Client: The target is a DUF4242 domain-containing protein from the Terrabacteria group.

Target sequence: MPSYLVETFLARGAAGERQAREQRASSAAEALTRAGTRVRFGGSIHLPEDEICFFTFEAPSGREAALVAQRADLEPLRVVEAVSSIETTACLADRKEHPR

Starting nanobody, numbered sequentially along the chain: QVQLVESGGGLVQPGGSLRLSCAASGFTFRAYAMNWVRQPPGKGLEWVSGIDRRGLTTTYADSVEGRFTIIRDNDKKMVYLQMTSLKTEDTAVYYCAREGVSFGDGPITPLDVEGQGTQVTVSS

Consultant: All structures and effects of sequence changes here come from computational predictions, not measurements.

Client: The first trial is F103P, in the binder's CDR3 loop. How does it fare?

Consultant: It ranks lower, so the starting design remains the current lead. The phenylalanine rests against the target's A66, in a helix, and V79, in a strand. With proline, the binder cannot be placed reliably. Proline removes the aromatic ring and restricts the backbone, and either could be responsible.

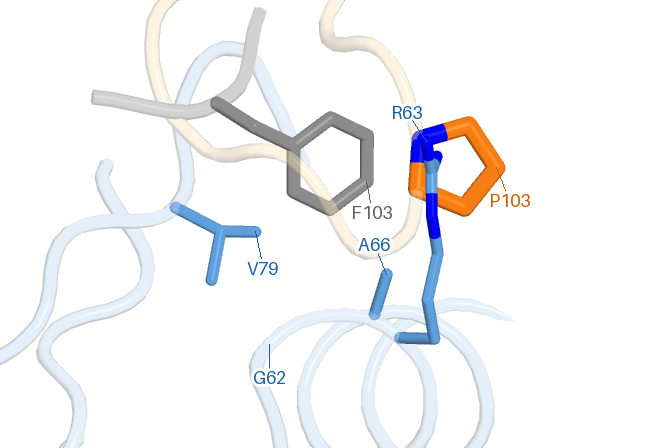
F103P laid onto the earlier design's pose, with the old side chain in gray, the new one in orange, and target residues G62, R63, A66 and V79 in blue. Here and below, any dashes link polar atoms that lie close in one sampled model; the text follows the consensus of the predictions, so the two can differ.

Client: What about G104D, one position along?

Consultant: That is a far better predicted binder, and it becomes the current lead. Glycine offers only a backbone hydrogen bond to target V79. Aspartate instead lies against target V80 and hydrogen bonds to the backbone of E81, further along the same strand. Over in CDR1, the binder's T28 and Y32 also gain hydrogen bonds to target E75, which suggests that the new side chain helps seat the whole binding face.

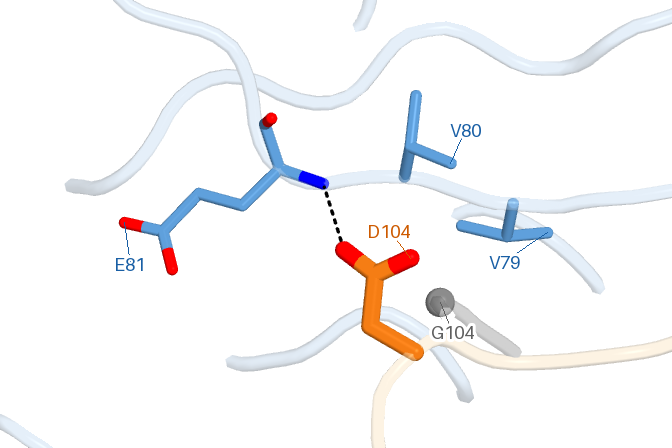
G104D beside target residues V79, V80 and E81.

Client: With D104 in place, what does F103N do?

Consultant: It ranks far lower. In the current lead, the ring nestles among the target's G62, R63, A66 and V79, spanning helix and strand. Asparagine only grazes target R78 and V79, and the binder's D104 loses its contact with target V80. A short polar side chain seems unable to fill the space that the hydrophobic ring occupies.

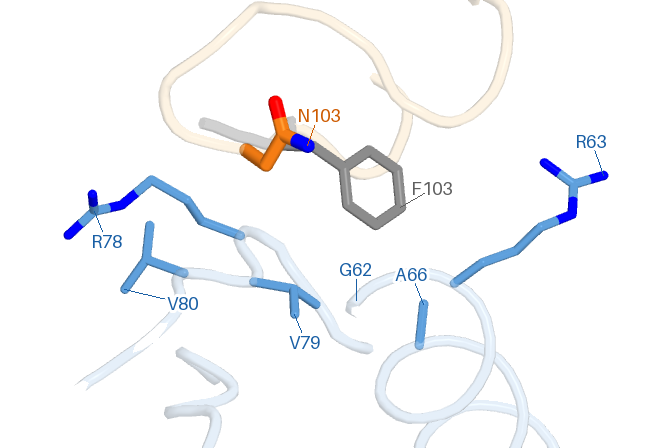
F103N with target residues G62, R63, A66, R78, V79 and V80.

Client: How does T28N, in CDR1, compare?

Consultant: It is predicted to be very harmful. Threonine touches the target's F9 and hydrogen bonds to its loop residue E75 through both backbone and side chain. Asparagine makes only faint contact with either, and the bond from binder Y32 to target E75 disappears too. Being polar is apparently insufficient here. Threonine's compact pairing of a hydroxyl and a methyl group may suit a site with both acidic and aromatic neighbors.

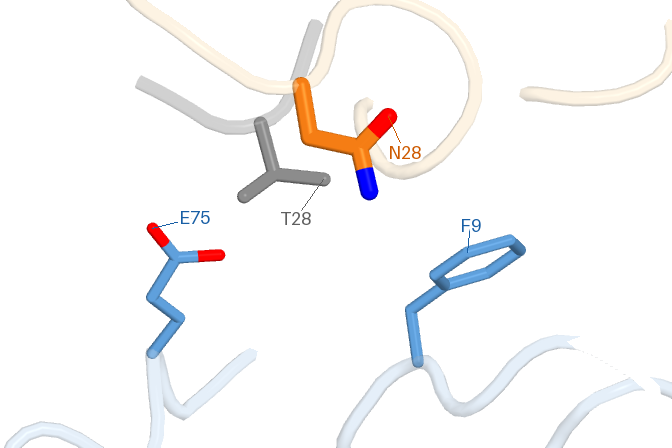
T28N near target residues F9 and E75.

Client: And S102L, back in CDR3?

Consultant: This variant is a much poorer predicted binder. Serine's backbone hydrogen bonds to the backbones of target L77 and V79, much as neighboring strands pair in a sheet. Leucine keeps those bonds and adds contact with target R78, so the contacts do not explain the drop. Touching more of the target is no guarantee of a higher rank.

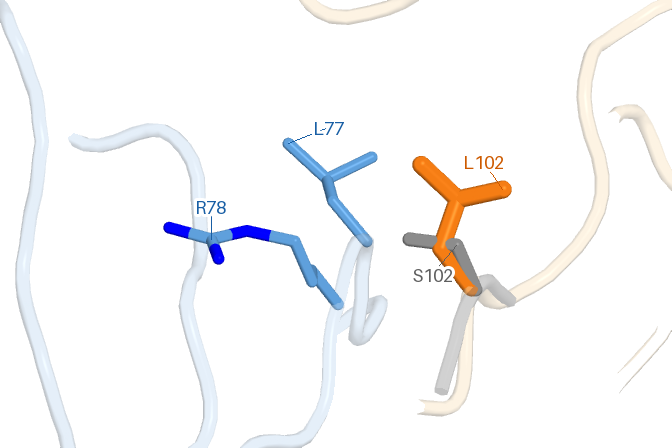
S102L alongside target residues L77 and R78.

Client: What happens with the neighboring replacement V101R?

Consultant: The design ranks far below the current lead. Valine sits against P76 in a target loop, a small nonpolar contact, whereas the arginine variant has no dependable predicted placement. A long, charged side chain is probably hard to accommodate right beside the paired backbones.

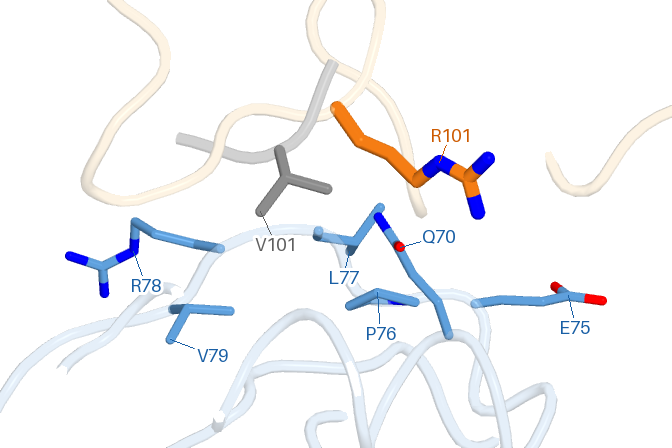
V101R with target residues Q70, E75, P76, L77, R78 and V79.

Client: How does S102W turn out?

Consultant: It is predicted to be harmful, though less so than leucine. Tryptophan likewise preserves serine's backbone bonds to target L77 and V79 and leans on target R78, while binder Y32 gains close contact with target E75. Both bulky replacements lose to serine, which suggests a preference for something small. Size cannot be the whole explanation, since the larger one costs less.

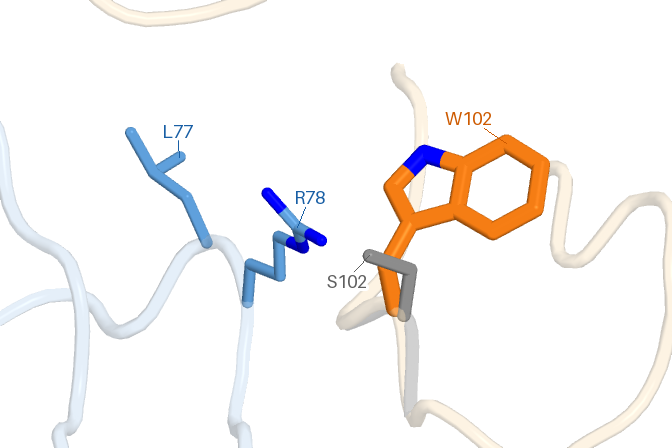
S102W next to target residues L77 and R78.

Client: What is the effect of A31G in CDR1?

Consultant: It ranks higher and joins G104D in the current lead. Alanine's methyl group touches target F9, while glycine only skims target F9 and L77. Meanwhile, the adjacent binder residue Y32 settles against target E75. Removing the methyl, or freeing the backbone, may let the loop fit better overall even though this position contributes less directly.

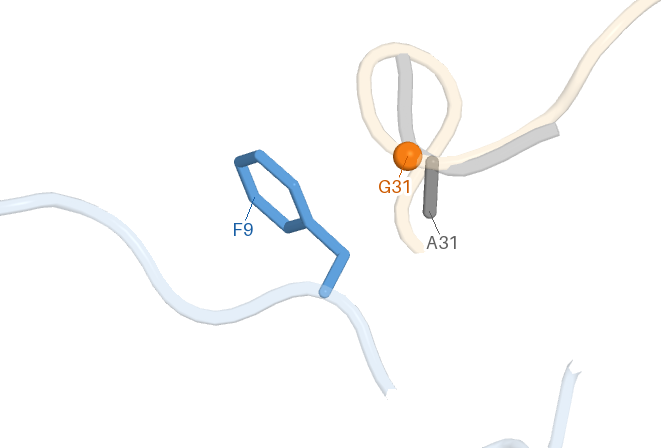
A31G beside target residue F9.

Client: On that background, where does D104P land?

Consultant: It ranks lower, so aspartate stays. In the current lead, the binder's D104 forms a salt bridge with target R78 as well as touching V80. Proline has no charge to offer and only brushes target V79 and V80. Binder S102 picks up contact with target R78, but that apparently does not make up for what the aspartate provides.

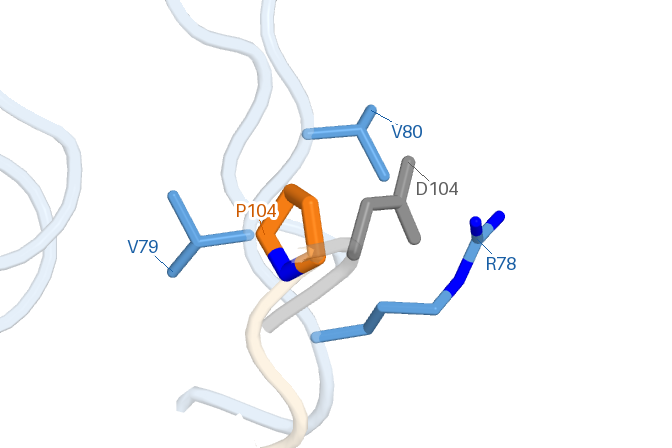
D104P with target residues R78, V79 and V80.

Client: What about D105N, the next residue in CDR3?

Consultant: That makes a much poorer predicted binder. Aspartate pairs with R63 on the target's helix, whereas asparagine hydrogen bonds to target R78 instead. The binder's F103 also loses contact with target R63, and binder D104 loses the salt bridge to target R78. Since aspartate and asparagine are so similar in shape, the negative charge is probably what keeps this part of the loop arranged between the two arginines.

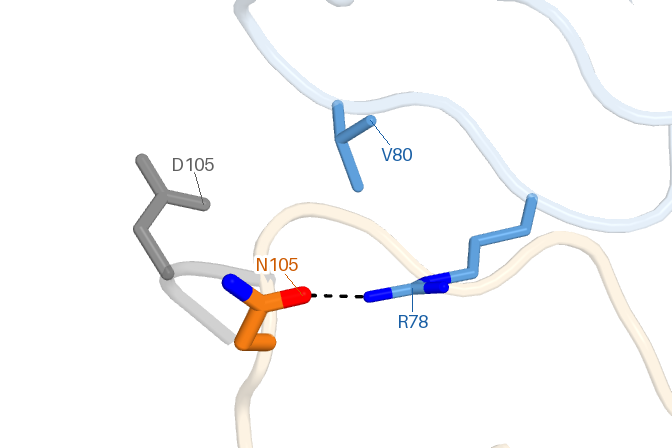
D105N, with the old binder laid onto the new pose and target residues R78 and V80 drawn.

Client: How does D104I do?

Consultant: It is predicted to be strongly harmful. Aspartate engages target R78 and V80, but with isoleucine the modelled complex is too uncertain to read contacts from. A hydrophobic side chain might look like a natural partner for valine, yet it cannot reproduce aspartate's polar interactions, and its branching may also constrain the loop.

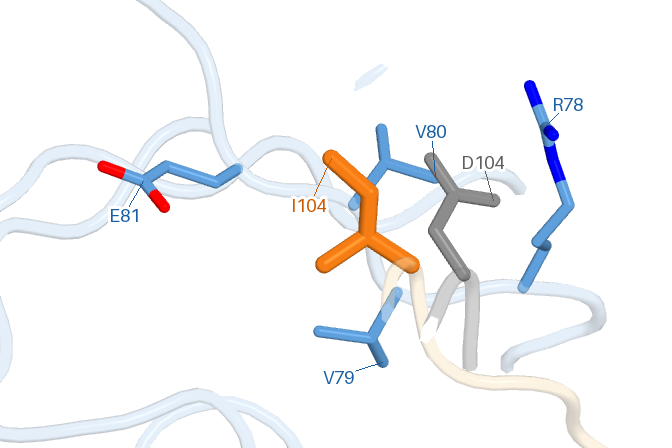
D104I near target residues R78, V79, V80 and E81.

Client: And the replacement S102D?

Consultant: It ranks far lower. Serine supports the backbone pairing with target L77 and V79, while the aspartate variant finds no convincing position on the target. Having target R78 nearby is evidently not enough to make an acid welcome. One possibility is that a charge is poorly tolerated so close to the paired backbones.

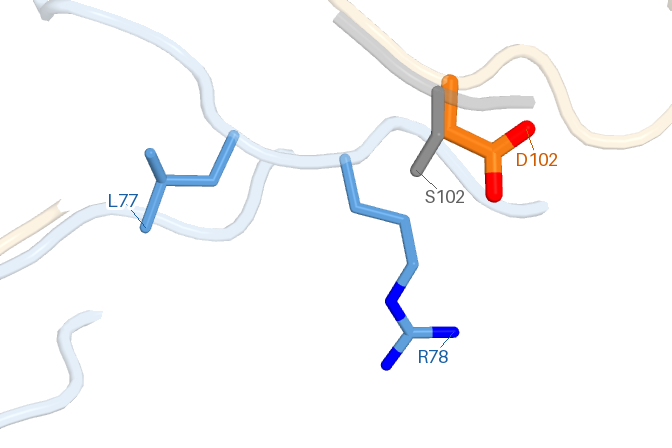
S102D alongside target residues L77 and R78.

Client: Returning to CDR1, what does G31L give?

Consultant: A far poorer predicted binder. Glycine lies just within reach of target F9 and L77, and with leucine the binding arrangement becomes uncertain. Those hydrophobic neighbors might suggest a pocket to fill. Given that even alanine ranks below glycine, a lack of room seems more likely.

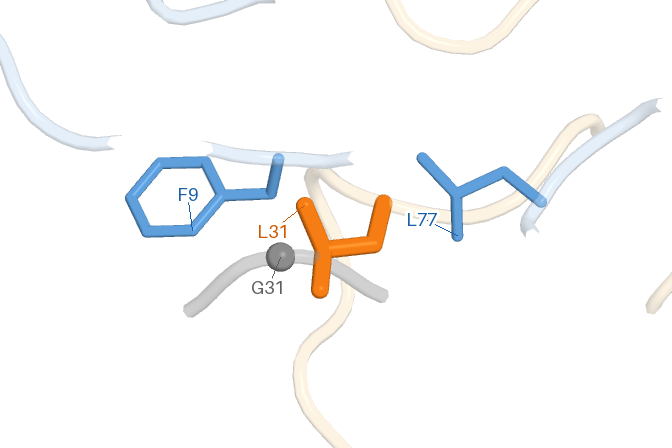
G31L with target residues F9 and L77.

Client: How does S102T compare with the current lead?

Consultant: It is predicted to be harmless, ranking about the same, and the current lead keeps serine. Threonine makes the same backbone bonds to target L77 and V79. Set beside leucine, tryptophan and aspartate, it suggests that a small, uncharged side chain with a hydroxyl suits this position, even though the bonds to the target come from the backbone.

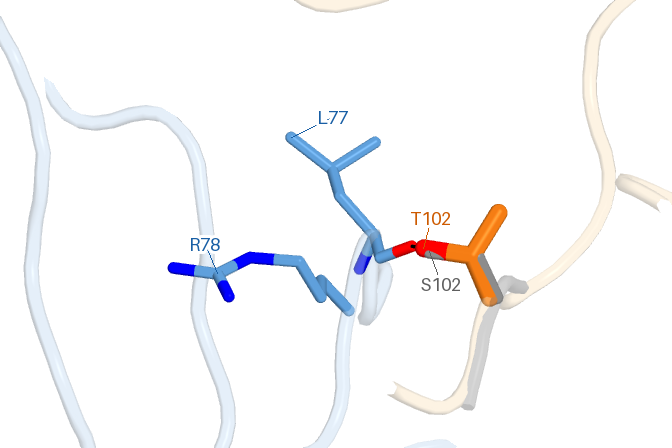
S102T beside target residues L77 and R78.

Client: What comes of T28I?

Consultant: The variant ranks much lower. Isoleucine keeps the contact with target F9 and the backbone hydrogen bond to target E75, but it puts a nonpolar group against that glutamate where threonine offers a hydrogen bond. In CDR2, the binder's R53 also loses contact with target F9. Isoleucine retains threonine's branching and asparagine its polarity, so their results together suggest that the site favors having both.

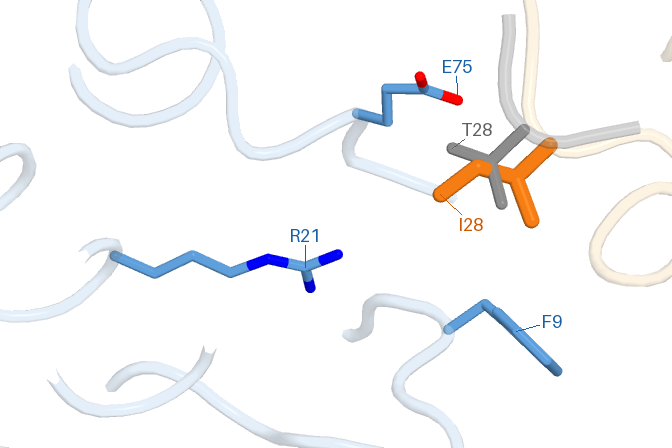
T28I with target residues F9, R21 and E75.

Client: And F27T, just before it in the loop?

Consultant: That replacement is predicted to be very harmful. Phenylalanine hardly reaches target E75, and threonine has no consistent contact with the target, so the main changes lie elsewhere. Binder T28 loses its backbone bond to target E75, binder Y32 no longer rests against that glutamate, and binder R53 parts from target F9. A new backbone bond from binder Q1 to target E75 does not compensate. The ring probably supports CDR1 from within, as it often does in antibody domains.

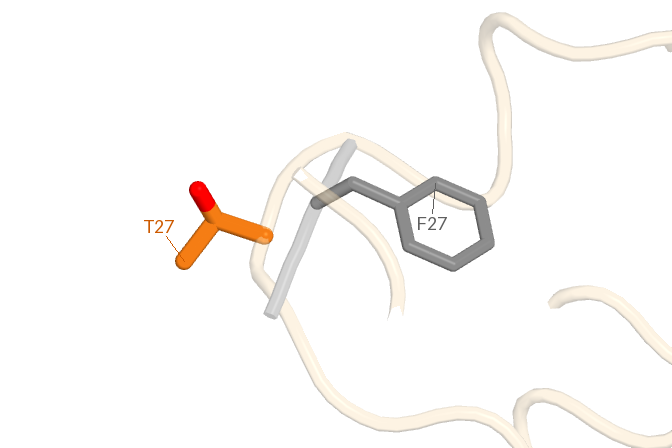
F27T, with the old binder laid onto the new pose and no target residue near enough to draw.

Client: What does the trial of D104F show?

Consultant: It is a much poorer predicted binder. In place of aspartate's salt bridge to target R78 and contact with V80, there is no trustworthy arrangement to inspect. Glycine, proline, isoleucine and phenylalanine all rank below aspartate here, which points to its short, charged side chain as the useful feature.

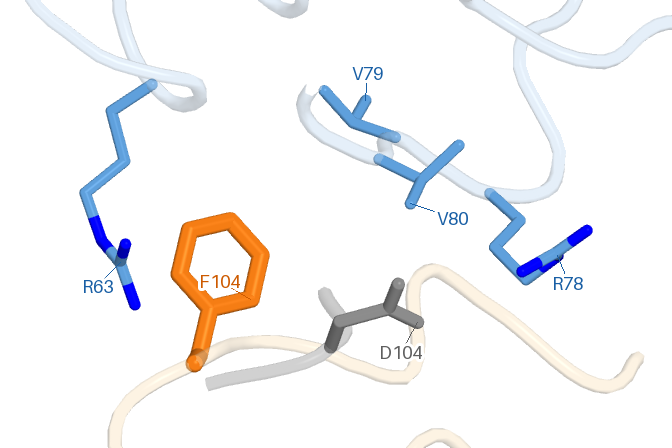
D104F laid onto the earlier design's pose, with target residues R63, R78, V79 and V80.

Client: Where does G31M, in CDR1, rank?

Consultant: Far lower than the current lead. Glycine makes only glancing contact with target F9 and L77, and the methionine variant cannot be positioned with any certainty. Methionine is unbranched and more flexible than leucine, yet that does not rescue it. With alanine also ranking below glycine, this position probably needs either the absence of a side chain or glycine's backbone freedom.

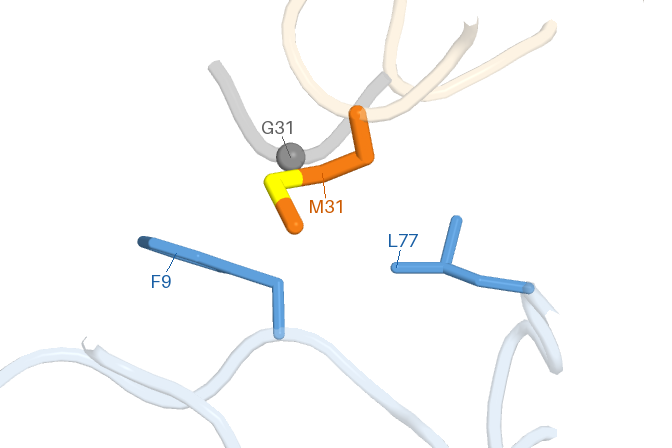
G31M next to target residues F9 and L77.

Client: How about G106D, in CDR3?

Consultant: It is predicted to be helpful and is carried into the current lead. Glycine has no lasting contact with the target, and aspartate only just reaches target R63. Elsewhere, binder D104 gains a backbone hydrogen bond with target V79, while binder R54 loses a salt bridge to target E51. The extra negative charge may complement the nearby arginine, or replacing glycine may steady the loop, but such slight contact cannot settle the cause.

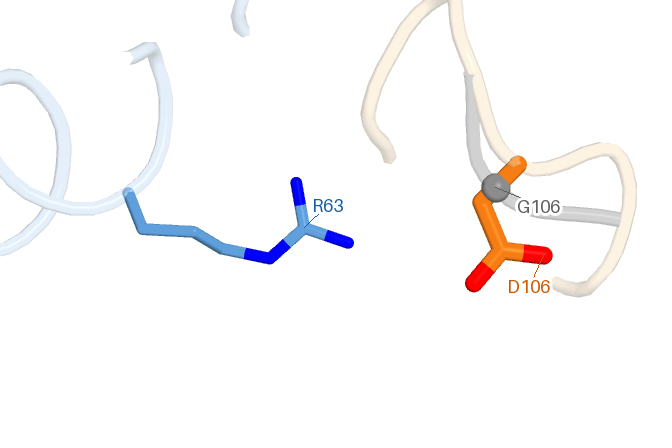
G106D near target residue R63.

Client: Which design ranks highest overall?

Consultant: The one combining A31G, G104D and G106D. It is a far better predicted binder than the starting design, and its interface is modelled with confidence.

Final sequence: QVQLVESGGGLVQPGGSLRLSCAASGFTFRGYAMNWVRQPPGKGLEWVSGIDRRGLTTTYADSVEGRFTIIRDNDKKMVYLQMTSLKTEDTAVYYCAREGVSFDDDPITPLDVEGQGTQVTVSS

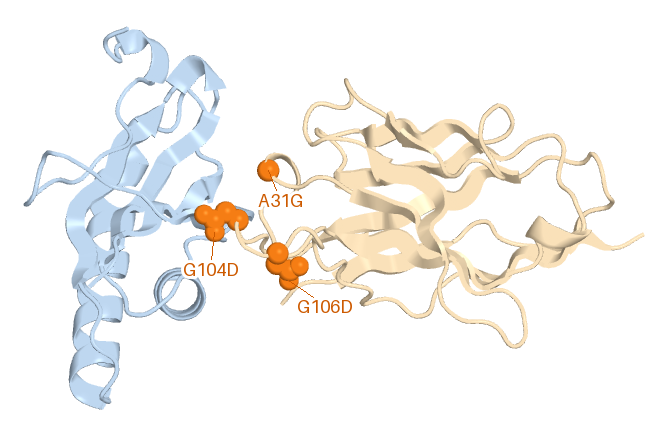
The whole final complex, with the target in pale blue, the binder in pale orange, and the replacements A31G, G104D and G106D as orange spheres.

Client: So what does this target want from a binder?

Consultant: The predictions favor a CDR3 that pairs its backbone with the target strand running from L77 to E81. Binder position 101 suits a compact nonpolar side chain against target P76, and position 102 a small, uncharged serine or threonine whose backbone bonds to target L77 and V79. At binder position 103, they favor an aromatic ring lodged between target V79 and the helix residues G62, R63 and A66. A run of aspartates follows. Binder D104 lies on target V80 and bonds to the backbones of V79 and E81, binder D105 forms a salt bridge with target R63, and binder D106 helps despite hardly reaching that arginine.

They also favor a second patch around target F9, E51 and E75. There, binder T28 supplies both nonpolar contact with F9 and hydrogen bonds to E75, while binder Y32 engages target E75 and L77. The binder's R30 and R53 each rest on target F9 and pair their positive charge with target E51. Glycine at binder position 31 and phenylalanine at 27 seem to help indirectly, by letting CDR1 take a suitable shape.

The predictions argue against bulk at binder positions 31 and 102, arginine at 101, aspartate at 102, removing the rings at 27 or 103, trading threonine 28 for asparagine or isoleucine, and giving up the negative charge at 104 or 105. Overall, they favor a close backbone fit and well-placed charges over added hydrophobic bulk.